# Design review: a minibinder for a Haloarculaceae DNA-binding protein

The starting design was a helical, 91-residue minibinder that laid its third helix across a DNA-binding protein from Haloarculaceae.

Target sequence: MSVNPSPDQFHELMVDDEPNLSDVMACVFGVQEHEVRTYQTLLETPASTVEELADELGRDRSNVNRSLSTLREKGLATRKRRLLDGGGHVYQYTATPLSEARELMHETLDEWTVAVHHRIDEFDASPGE

Starting binder: PSKLYKEAKKYLDSLIKELAKKKGDEKLKEKMLKEVDKQLAPYKDSTDLKRFEIAADEILMDLEEKFGVDFKKIEEKKKPEFYEALKRAAQ

Here is the predicted structure of the unmutated complex.
């Protein structure tokens, strides 16, 4: 399981006196603030359609749809298809529970820390490497 | 098929053709065109304008996920005219 925290966001988190959960999530998952907002809103409104989320967030539907795609890629959201009587379907999105997201963040940070320590231990004054 | 369906298919097909032209990959193009037909089929008789706007966005994301491609720049270029064409077709 490999997650790539943003180096710039990570440094800012390290020097911040009072980092909030949103900043931590953005750093650890490598997502933008608006994607964290989408996740947090989805936690409060399970089984939401993209239209419902866009209305709640006051954002354009296309932008929310791309945020939801990113959240699904990071394991922070899932969706279910519901067939419509008049043809077509709609997806209903549900956020990964916050307790699971916390576990993912701890695991990611632990793995990153181990990897960094390993690289530190491998550091060598070898030329050109 | 409704006028809205035809506009949505035209739009998605045009995005696919433009992306495939940039990549020079005719097999990828044919696979994506087939997937659009499959995913749009349930909407053939729909007359719900907002439904087609949402469906097009969702189908595009599914294509990116399934085929490992990126439509963002092409979508930004073509989507405003697509939404206008949908509005005209809904009248």
């Amino acid at each position: 399981m490999s997650v790539n925290p943003s180096p710039d966001q990570f440094h800012e988190l390290m020097v911040d006196d009072e980092p909030n959960l949103s900043d931590v999530m953005a750093c650890v998952f490598g997502v933008q603030e608006h994607e964290v907002r989408t996740y947090q809103t989805l936690l409060e409104t399970p089984a939401s359609t993209v239209e419902e989320l866009a209305d709640e967030l006051g954002r354009d539907r296309s932008n929310v749809n791309r945020s939801l795609s990113t959240l699904r890629e990071k394991g922070l959201a899932t969706r279910k298809r519901r067939l419509l009587d008049g043809g077509g379907h709609v997806y209903q999105y549900t956020a990964t529970p916050l307790s699971e997201a916390r576990e993912l963040m701890h695991e990611t940070l632990d793995e990153w820390t181990v990897a960094v320590h390993h690289r530190i231990d491998e550091f060598d004054a070898s030329p050109g490497e | 098929p409704s006028k809205l369906y035809k506009e949505a298919k035209k739009y998605l097909d045009s995005l696919i053709k433009e992306l495939a032209k940039k990549k020079g990959d005719e097999k990828l193009k044919e696979k994506m065109l087939k997937e659009v037909d499959k995913q749009l089929a349930p909407y053939k008789d729909s007359t719900d304008l907002k439904r087609f706007e949402i469906a097009a966005d969702e189908i595009l994301m599914d294509l990116e996920e399934k085929f490992g491609v990126d439509f963002k720049k092409i979508e930004e270029k073509k989507k405003p005219e697509f939404y206008e064409a949908l509005k005209r077709a809904a009248q």

Along helix 3, the binder's Glu53, Asp62, Glu64 and Glu65 formed salt bridges with the target's Arg61, Arg79, Arg66 and Arg72, respectively. Binder helix 2 met a target strand at Gly88 and His89, while helix 4 reached target Ser62 and Arg66. All structures and outcomes here were predicted by computation, not measured in a laboratory. At each step, a script made one change to the baseline, the best design up to that point.

## 1. p.Pro42Leu

The change p.Pro42Leu, in binder helix 2, scored above the starting design and became the baseline. Leucine kept proline's backbone hydrogen bond with target Gly88. Elsewhere, binder Arg51 gained hydrogen bonds to the backbone of target Asp85 and Gly87, while some contacts disappeared, including that of binder Glu58 with target Tyr91. Removing proline's rigid ring may have let the helix settle more comfortably against the target strand.

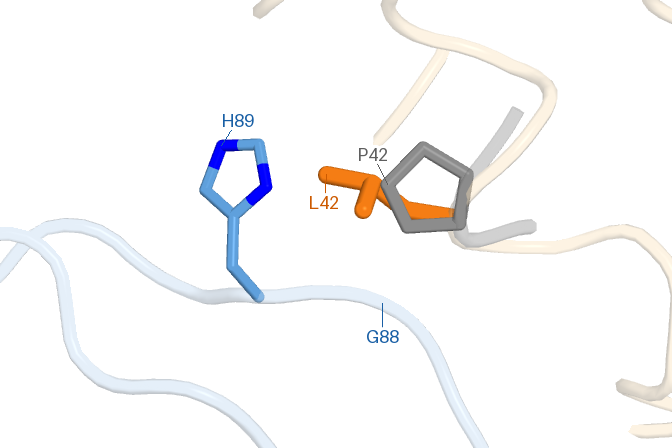
The site of p.Pro42Leu, with the old side chain in gray, the new one in orange, and target Gly88 and His89 in blue. Each close-up shows one of several predicted models, with close polar atoms joined by dashes; the text follows the consensus of the predictions, so the two can differ.

## 2. p.Tyr83Arg

In helix 4, p.Tyr83Arg scored below the baseline and was dropped. Tyrosine had hydrogen-bonded to target Arg61. Arginine instead formed a salt bridge with target Asp60, and binder Lys79 lost its own bridge to that residue. The new charge therefore seemed to displace an existing partner while giving up a hydrogen bond.

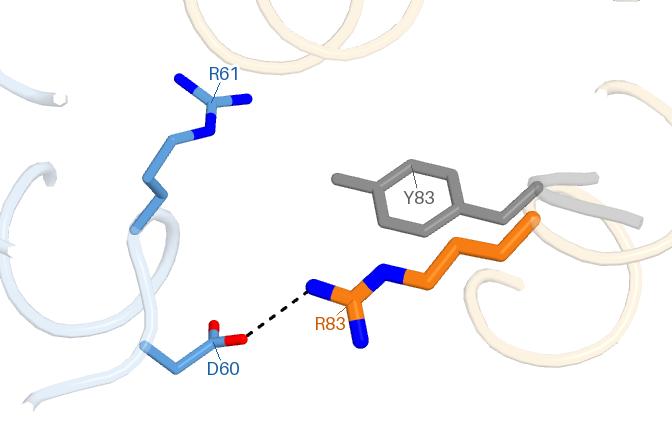
The change p.Tyr83Arg beside target Asp60 and Arg61.

## 3. p.Glu65Gln

With p.Glu65Gln in helix 3, the design scored far below the baseline, so glutamate stayed. Its hydrogen bond to target Ser69 and salt bridge with target Arg72 gave way to just a hydrogen bond with Arg72. The binder also shifted, losing contacts with target Glu51 and Tyr91. Since glutamine is nearly the same size, the missing charge probably had helped hold the helix in place.

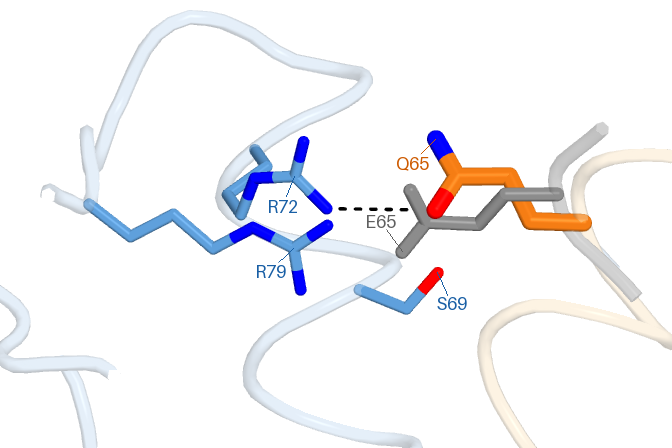
Target Ser69, Arg72 and Arg79 around p.Glu65Gln.

## 4. p.Lys72Asp

The charge reversal p.Lys72Asp, in helix 4, scored far below the baseline and was discarded. Lysine had rested against target Arg66; with aspartate, the binder could not be placed reliably. An acid might seem suited to an arginine, but binder Glu64 and Glu75 already lay near this one. Aspartate may have crowded those charges while removing lysine's long packing surface.

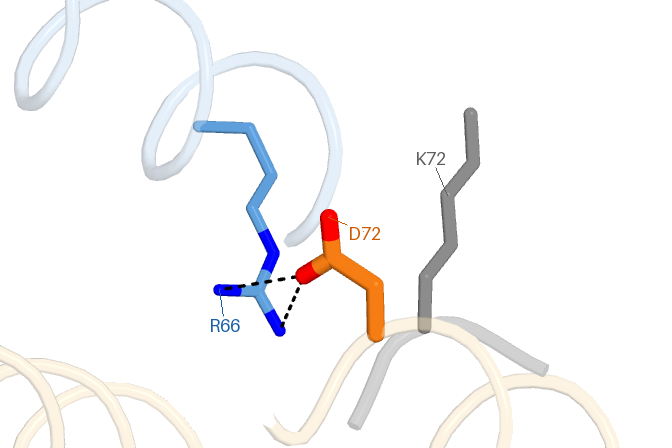
A close view of p.Lys72Asp with target Arg66.

## 5. p.Leu42Thr

Back in helix 2, p.Leu42Thr scored about level with the baseline, and leucine was retained. The backbone hydrogen bond to target Gly88 persisted. Other binder residues gained packing against target His89 and Ser69, while binder Arg51 lost its bonds to the target backbone. These differences may have offset each other, or simply mattered little.

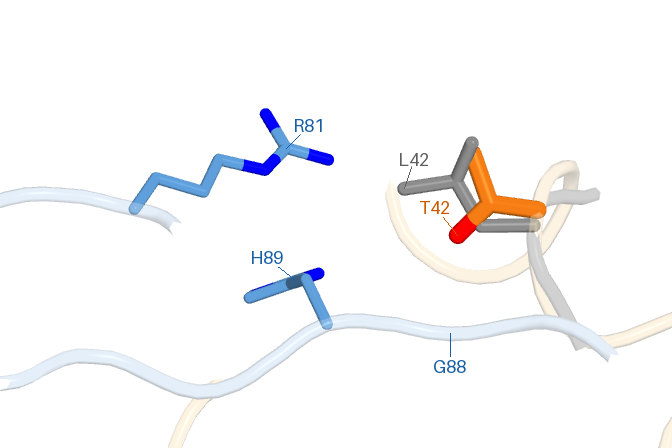
The change p.Leu42Thr near target Arg81, Gly88 and His89.

## 6. p.Tyr43Ile

The neighboring change p.Tyr43Ile scored far below the baseline and was not kept. Tyrosine had lain against target Gly88 and hydrogen-bonded to the backbone of His89, whereas isoleucine only grazed target Gly87 and Gly88. Glycines leave the backbone exposed, and a short, branched hydrocarbon probably could neither cover that surface nor replace the polar contact.

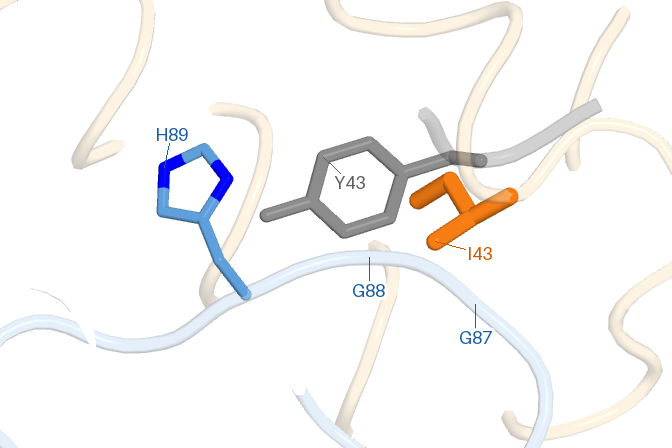
Target Gly87, Gly88 and His89 alongside p.Tyr43Ile.

## 7. p.Asp57Asn

In helix 3, p.Asp57Asn scored far below the baseline, which stayed as it was. There, aspartate had formed a salt bridge with target Arg61. The asparagine variant gave no dependable arrangement of the complex, so its contacts could not be read. Because the change preserved shape while removing charge, it suggested that this position needed an acid.

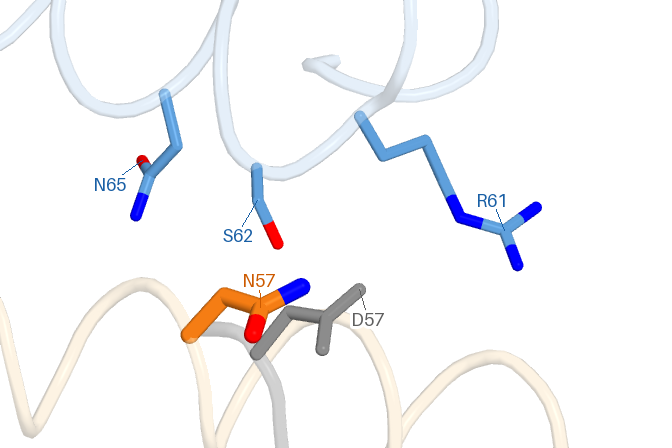
The site of p.Asp57Asn with target Arg61, Ser62 and Asn65.

## 8. p.Phe71Tyr

Adding a hydroxyl in helix 4 through p.Phe71Tyr left the design roughly even with the baseline, and the change was not adopted. Both rings made only glancing contact with target Arg66. The hydroxyl apparently found nothing useful to do at this margin of the interface.

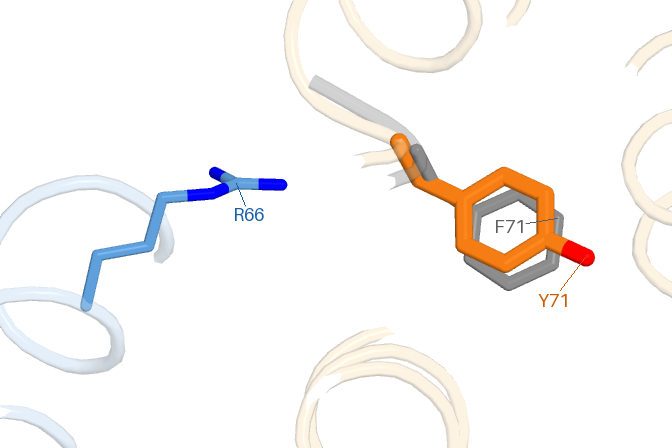
The change p.Phe71Tyr and target Arg66.

## 9. p.Met61Val

The helix 3 change p.Met61Val scored above the baseline and was carried forward with Leu42. Valine sat against target Asn65 and Arg66, as methionine had. Binder Arg51 lost its bonds to the target backbone, and binder Asp62 lost a hydrogen bond to target Tyr91, so the contacts did not explain the gain. Possibly the compact valine filled the same site with less flexibility to give up.

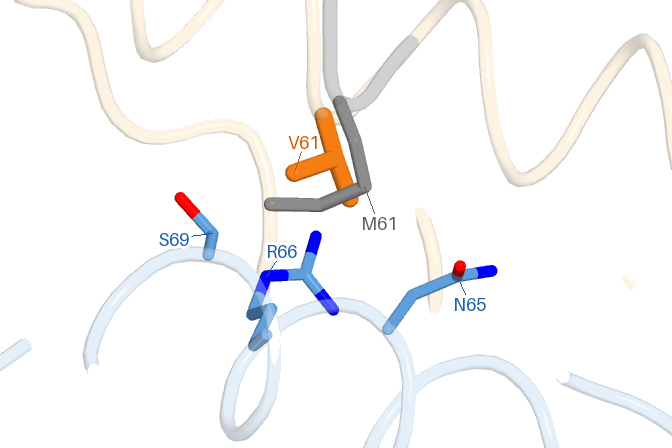
Target Asn65, Arg66 and Ser69 around p.Met61Val.

## 10. p.Leu42His

The design carrying p.Leu42His scored on a par with the new baseline, so leucine remained. Histidine preserved the backbone hydrogen bond to target Gly88. Together with the threonine result, this suggested a position that accepted quite different side chains because its steady contact ran through the main chain.

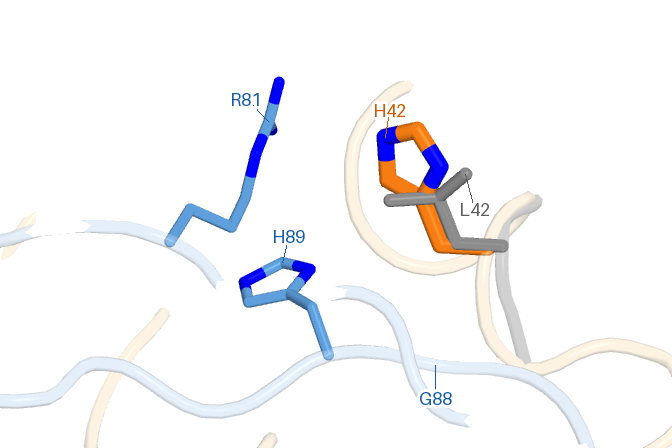
A close view of p.Leu42His with target Arg81, Gly88 and His89.

## 11. p.Val61Gln

The change p.Val61Gln scored far below the baseline and was set aside. Valine had nestled against target Asn65 and Arg66, but with glutamine the binder's placement became uncertain. Even polar target residues offer carbon surfaces for packing. An amide pressed against them may have lost its surrounding water without finding compensating hydrogen bonds.

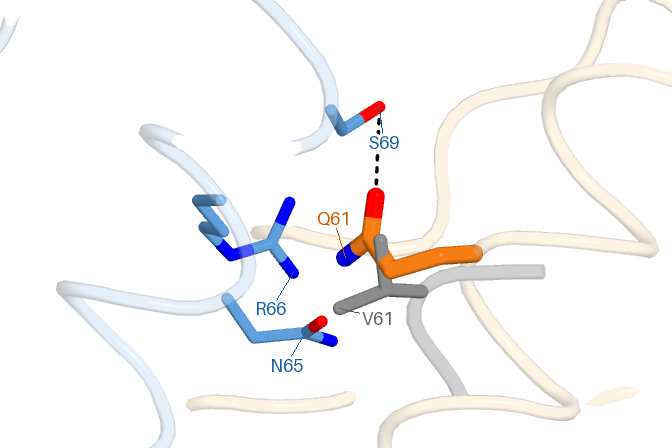
The site of p.Val61Gln beside target Asn65, Arg66 and Ser69.

## 12. p.Leu42Lys

Introducing a positive charge with p.Leu42Lys gave a design that scored below the baseline and went no further. Lysine kept the backbone bond to target Gly88 and added contact with His89, but its charge came close to target Arg81. Repulsion was the likely cost, since threonine and the usually neutral histidine had both been tolerated.

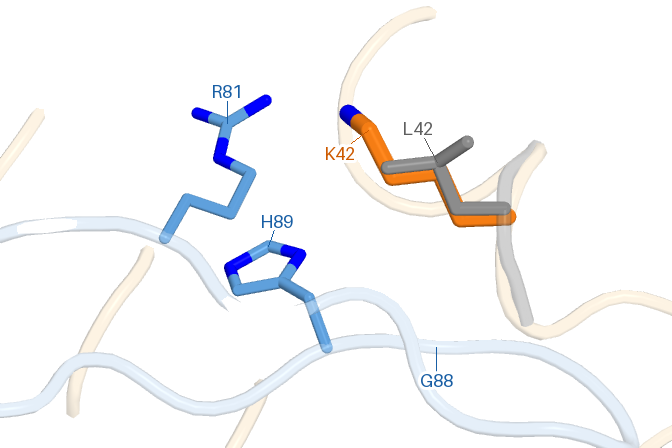
Target Arg81, Gly88 and His89 near p.Leu42Lys.

## 13. p.Tyr43Glu

Also in helix 2, p.Tyr43Glu scored below the baseline, and tyrosine was kept. Glutamate preserved the contact with target Gly88 and the bond to the His89 backbone, and added a further hydrogen bond to His89. Binder Leu42 also reached target Arg81. These contacts did not account for the decline, though a flat ring may have covered the strand better than a flexible, charged chain.

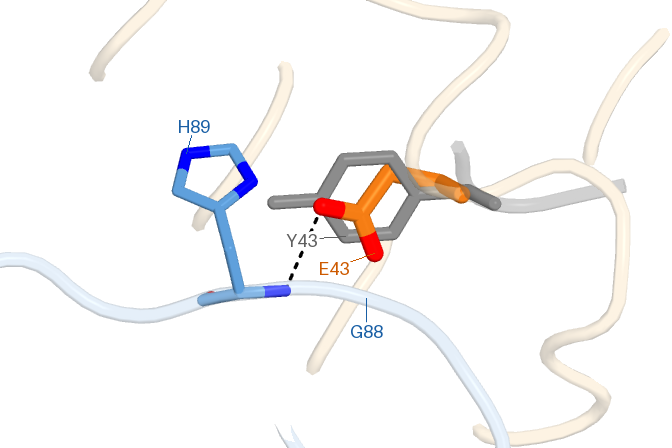
The change p.Tyr43Glu with target Gly88 and His89.

## 14. p.Tyr43Lys

At the same position, p.Tyr43Lys scored far below the baseline and was rejected. In place of tyrosine's defined fit against target Gly88 and His89, there was no trustworthy model of the complex. Lysine lacked the ring and brought positive charge toward an arginine-rich face, which may explain why it fared worse than glutamate.

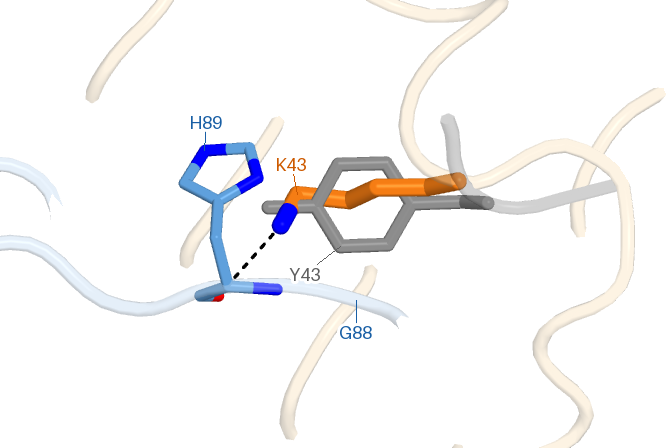
Target Gly88 and His89 beside p.Tyr43Lys.

## 15. p.Tyr83His

In helix 4, p.Tyr83His scored about the same as the baseline and was not taken up. Tyrosine's hydrogen bond to target Arg61 vanished, and histidine made no lasting contact with the target. That bond thus appeared dispensable, suggesting that the decline in step 2 owed more to adding arginine than to removing tyrosine.

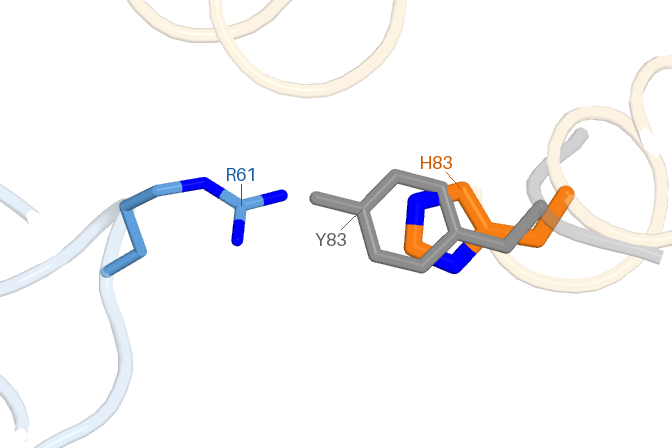
A close view of p.Tyr83His with target Arg61.

## 16. p.Val61Phe

With p.Val61Phe, the design scored far below the baseline, so valine stayed. Phenylalanine still touched target Asn65 and Arg66 and extended to Ser69, while binder Arg51 and Glu58 gained hydrogen bonds. The added contacts gave no reason for the drop. A bulky, rigid ring may have fitted poorly between the helices, where methionine could bend and valine needed little room.

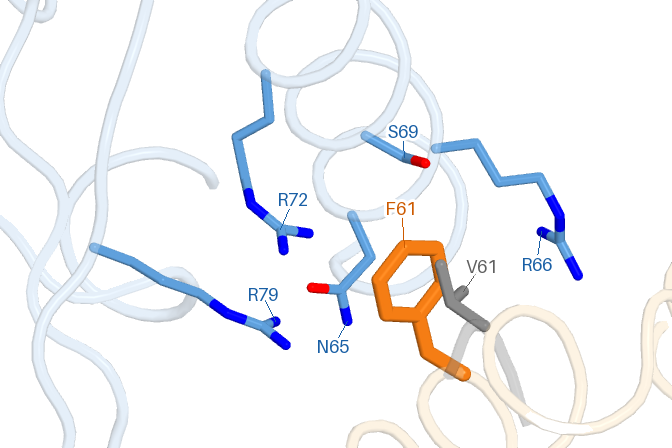
The change p.Val61Phe among target Asn65, Arg66, Ser69, Arg72 and Arg79.

## 17. p.Glu58Gln

The helix 3 change p.Glu58Gln scored above the baseline and was kept alongside Leu42 and Val61. Glutamate had only brushed target Val50, Asn65, His89 and Tyr91. Glutamine settled against Tyr91 and hydrogen-bonded to target Tyr93, and binder Arg51 regained its bonds to the backbone of target Asp85 and Gly87. Unlike binder Asp57 and Glu65, this acid had formed no salt bridge, so a neutral amide probably suited its partly aromatic surroundings better.

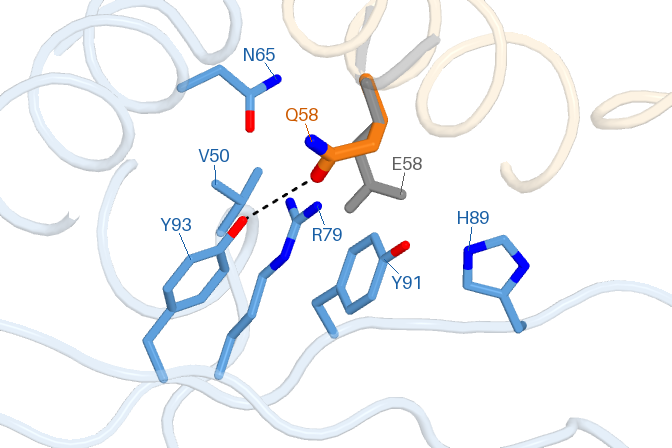
Target Val50, Asn65, Arg79, His89, Tyr91 and Tyr93 around p.Glu58Gln.

## 18. p.Lys38Arg

In helix 2, p.Lys38Arg scored essentially level with the baseline and was left out. Neither lysine nor arginine held a persistent contact with the target, so exchanging one positive side chain for another presumably left the interface undisturbed.

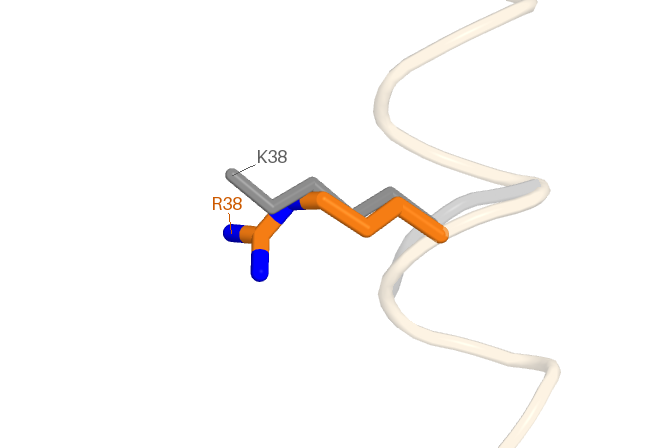
The site of p.Lys38Arg, with no target residue near enough to be drawn.

## The final design and what the target favored

The best design was that of step 17, combining p.Pro42Leu, p.Met61Val and p.Glu58Gln. It scored far above the starting design, and its interface was predicted with confidence.

Final binder: PSKLYKEAKKYLDSLIKELAKKKGDEKLKEKMLKEVDKQLALYKDSTDLKRFEIAADQILVDLEEKFGVDFKKIEEKKKPEFYEALKRAAQ

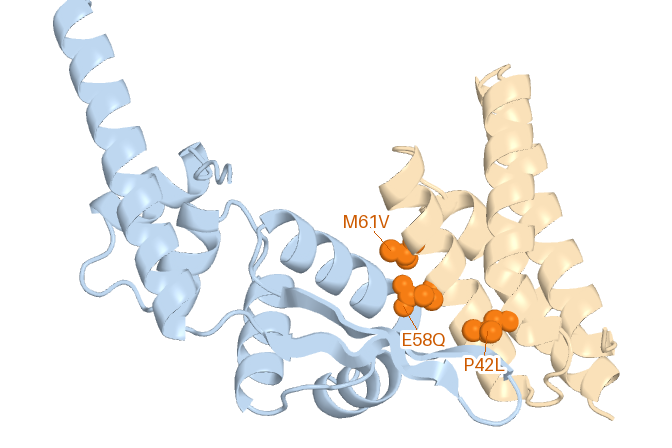
The whole final complex, with the target in pale blue, the binder in pale orange, and side chains that differ from the start as orange spheres.

The predictions favored an acidic helix 3 matched to the target's arginines. Binder Asp57 and Glu65, facing target Arg61 and Arg72, fared much worse as amides. Binder Glu53, Asp62, Glu64 and Glu75 also formed salt bridges, though none was varied. Among these charges, the preferred residues were a small, nonpolar valine at binder position 61 and a neutral glutamine at 58, facing target Tyr91 and Tyr93.

On the flanks, the models favored binder Tyr43 against the target strand and Lys72 alongside target Arg66. Binder position 42 did about equally well with leucine, threonine or histidine, while 38, 71 and 83 tolerated conservative changes. The predictions argued against glutamine or phenylalanine at 61, aspartate at 72, replacing the tyrosine at 43, proline at 42, and positive charge at 42 or 83, both of which lay near target arginines.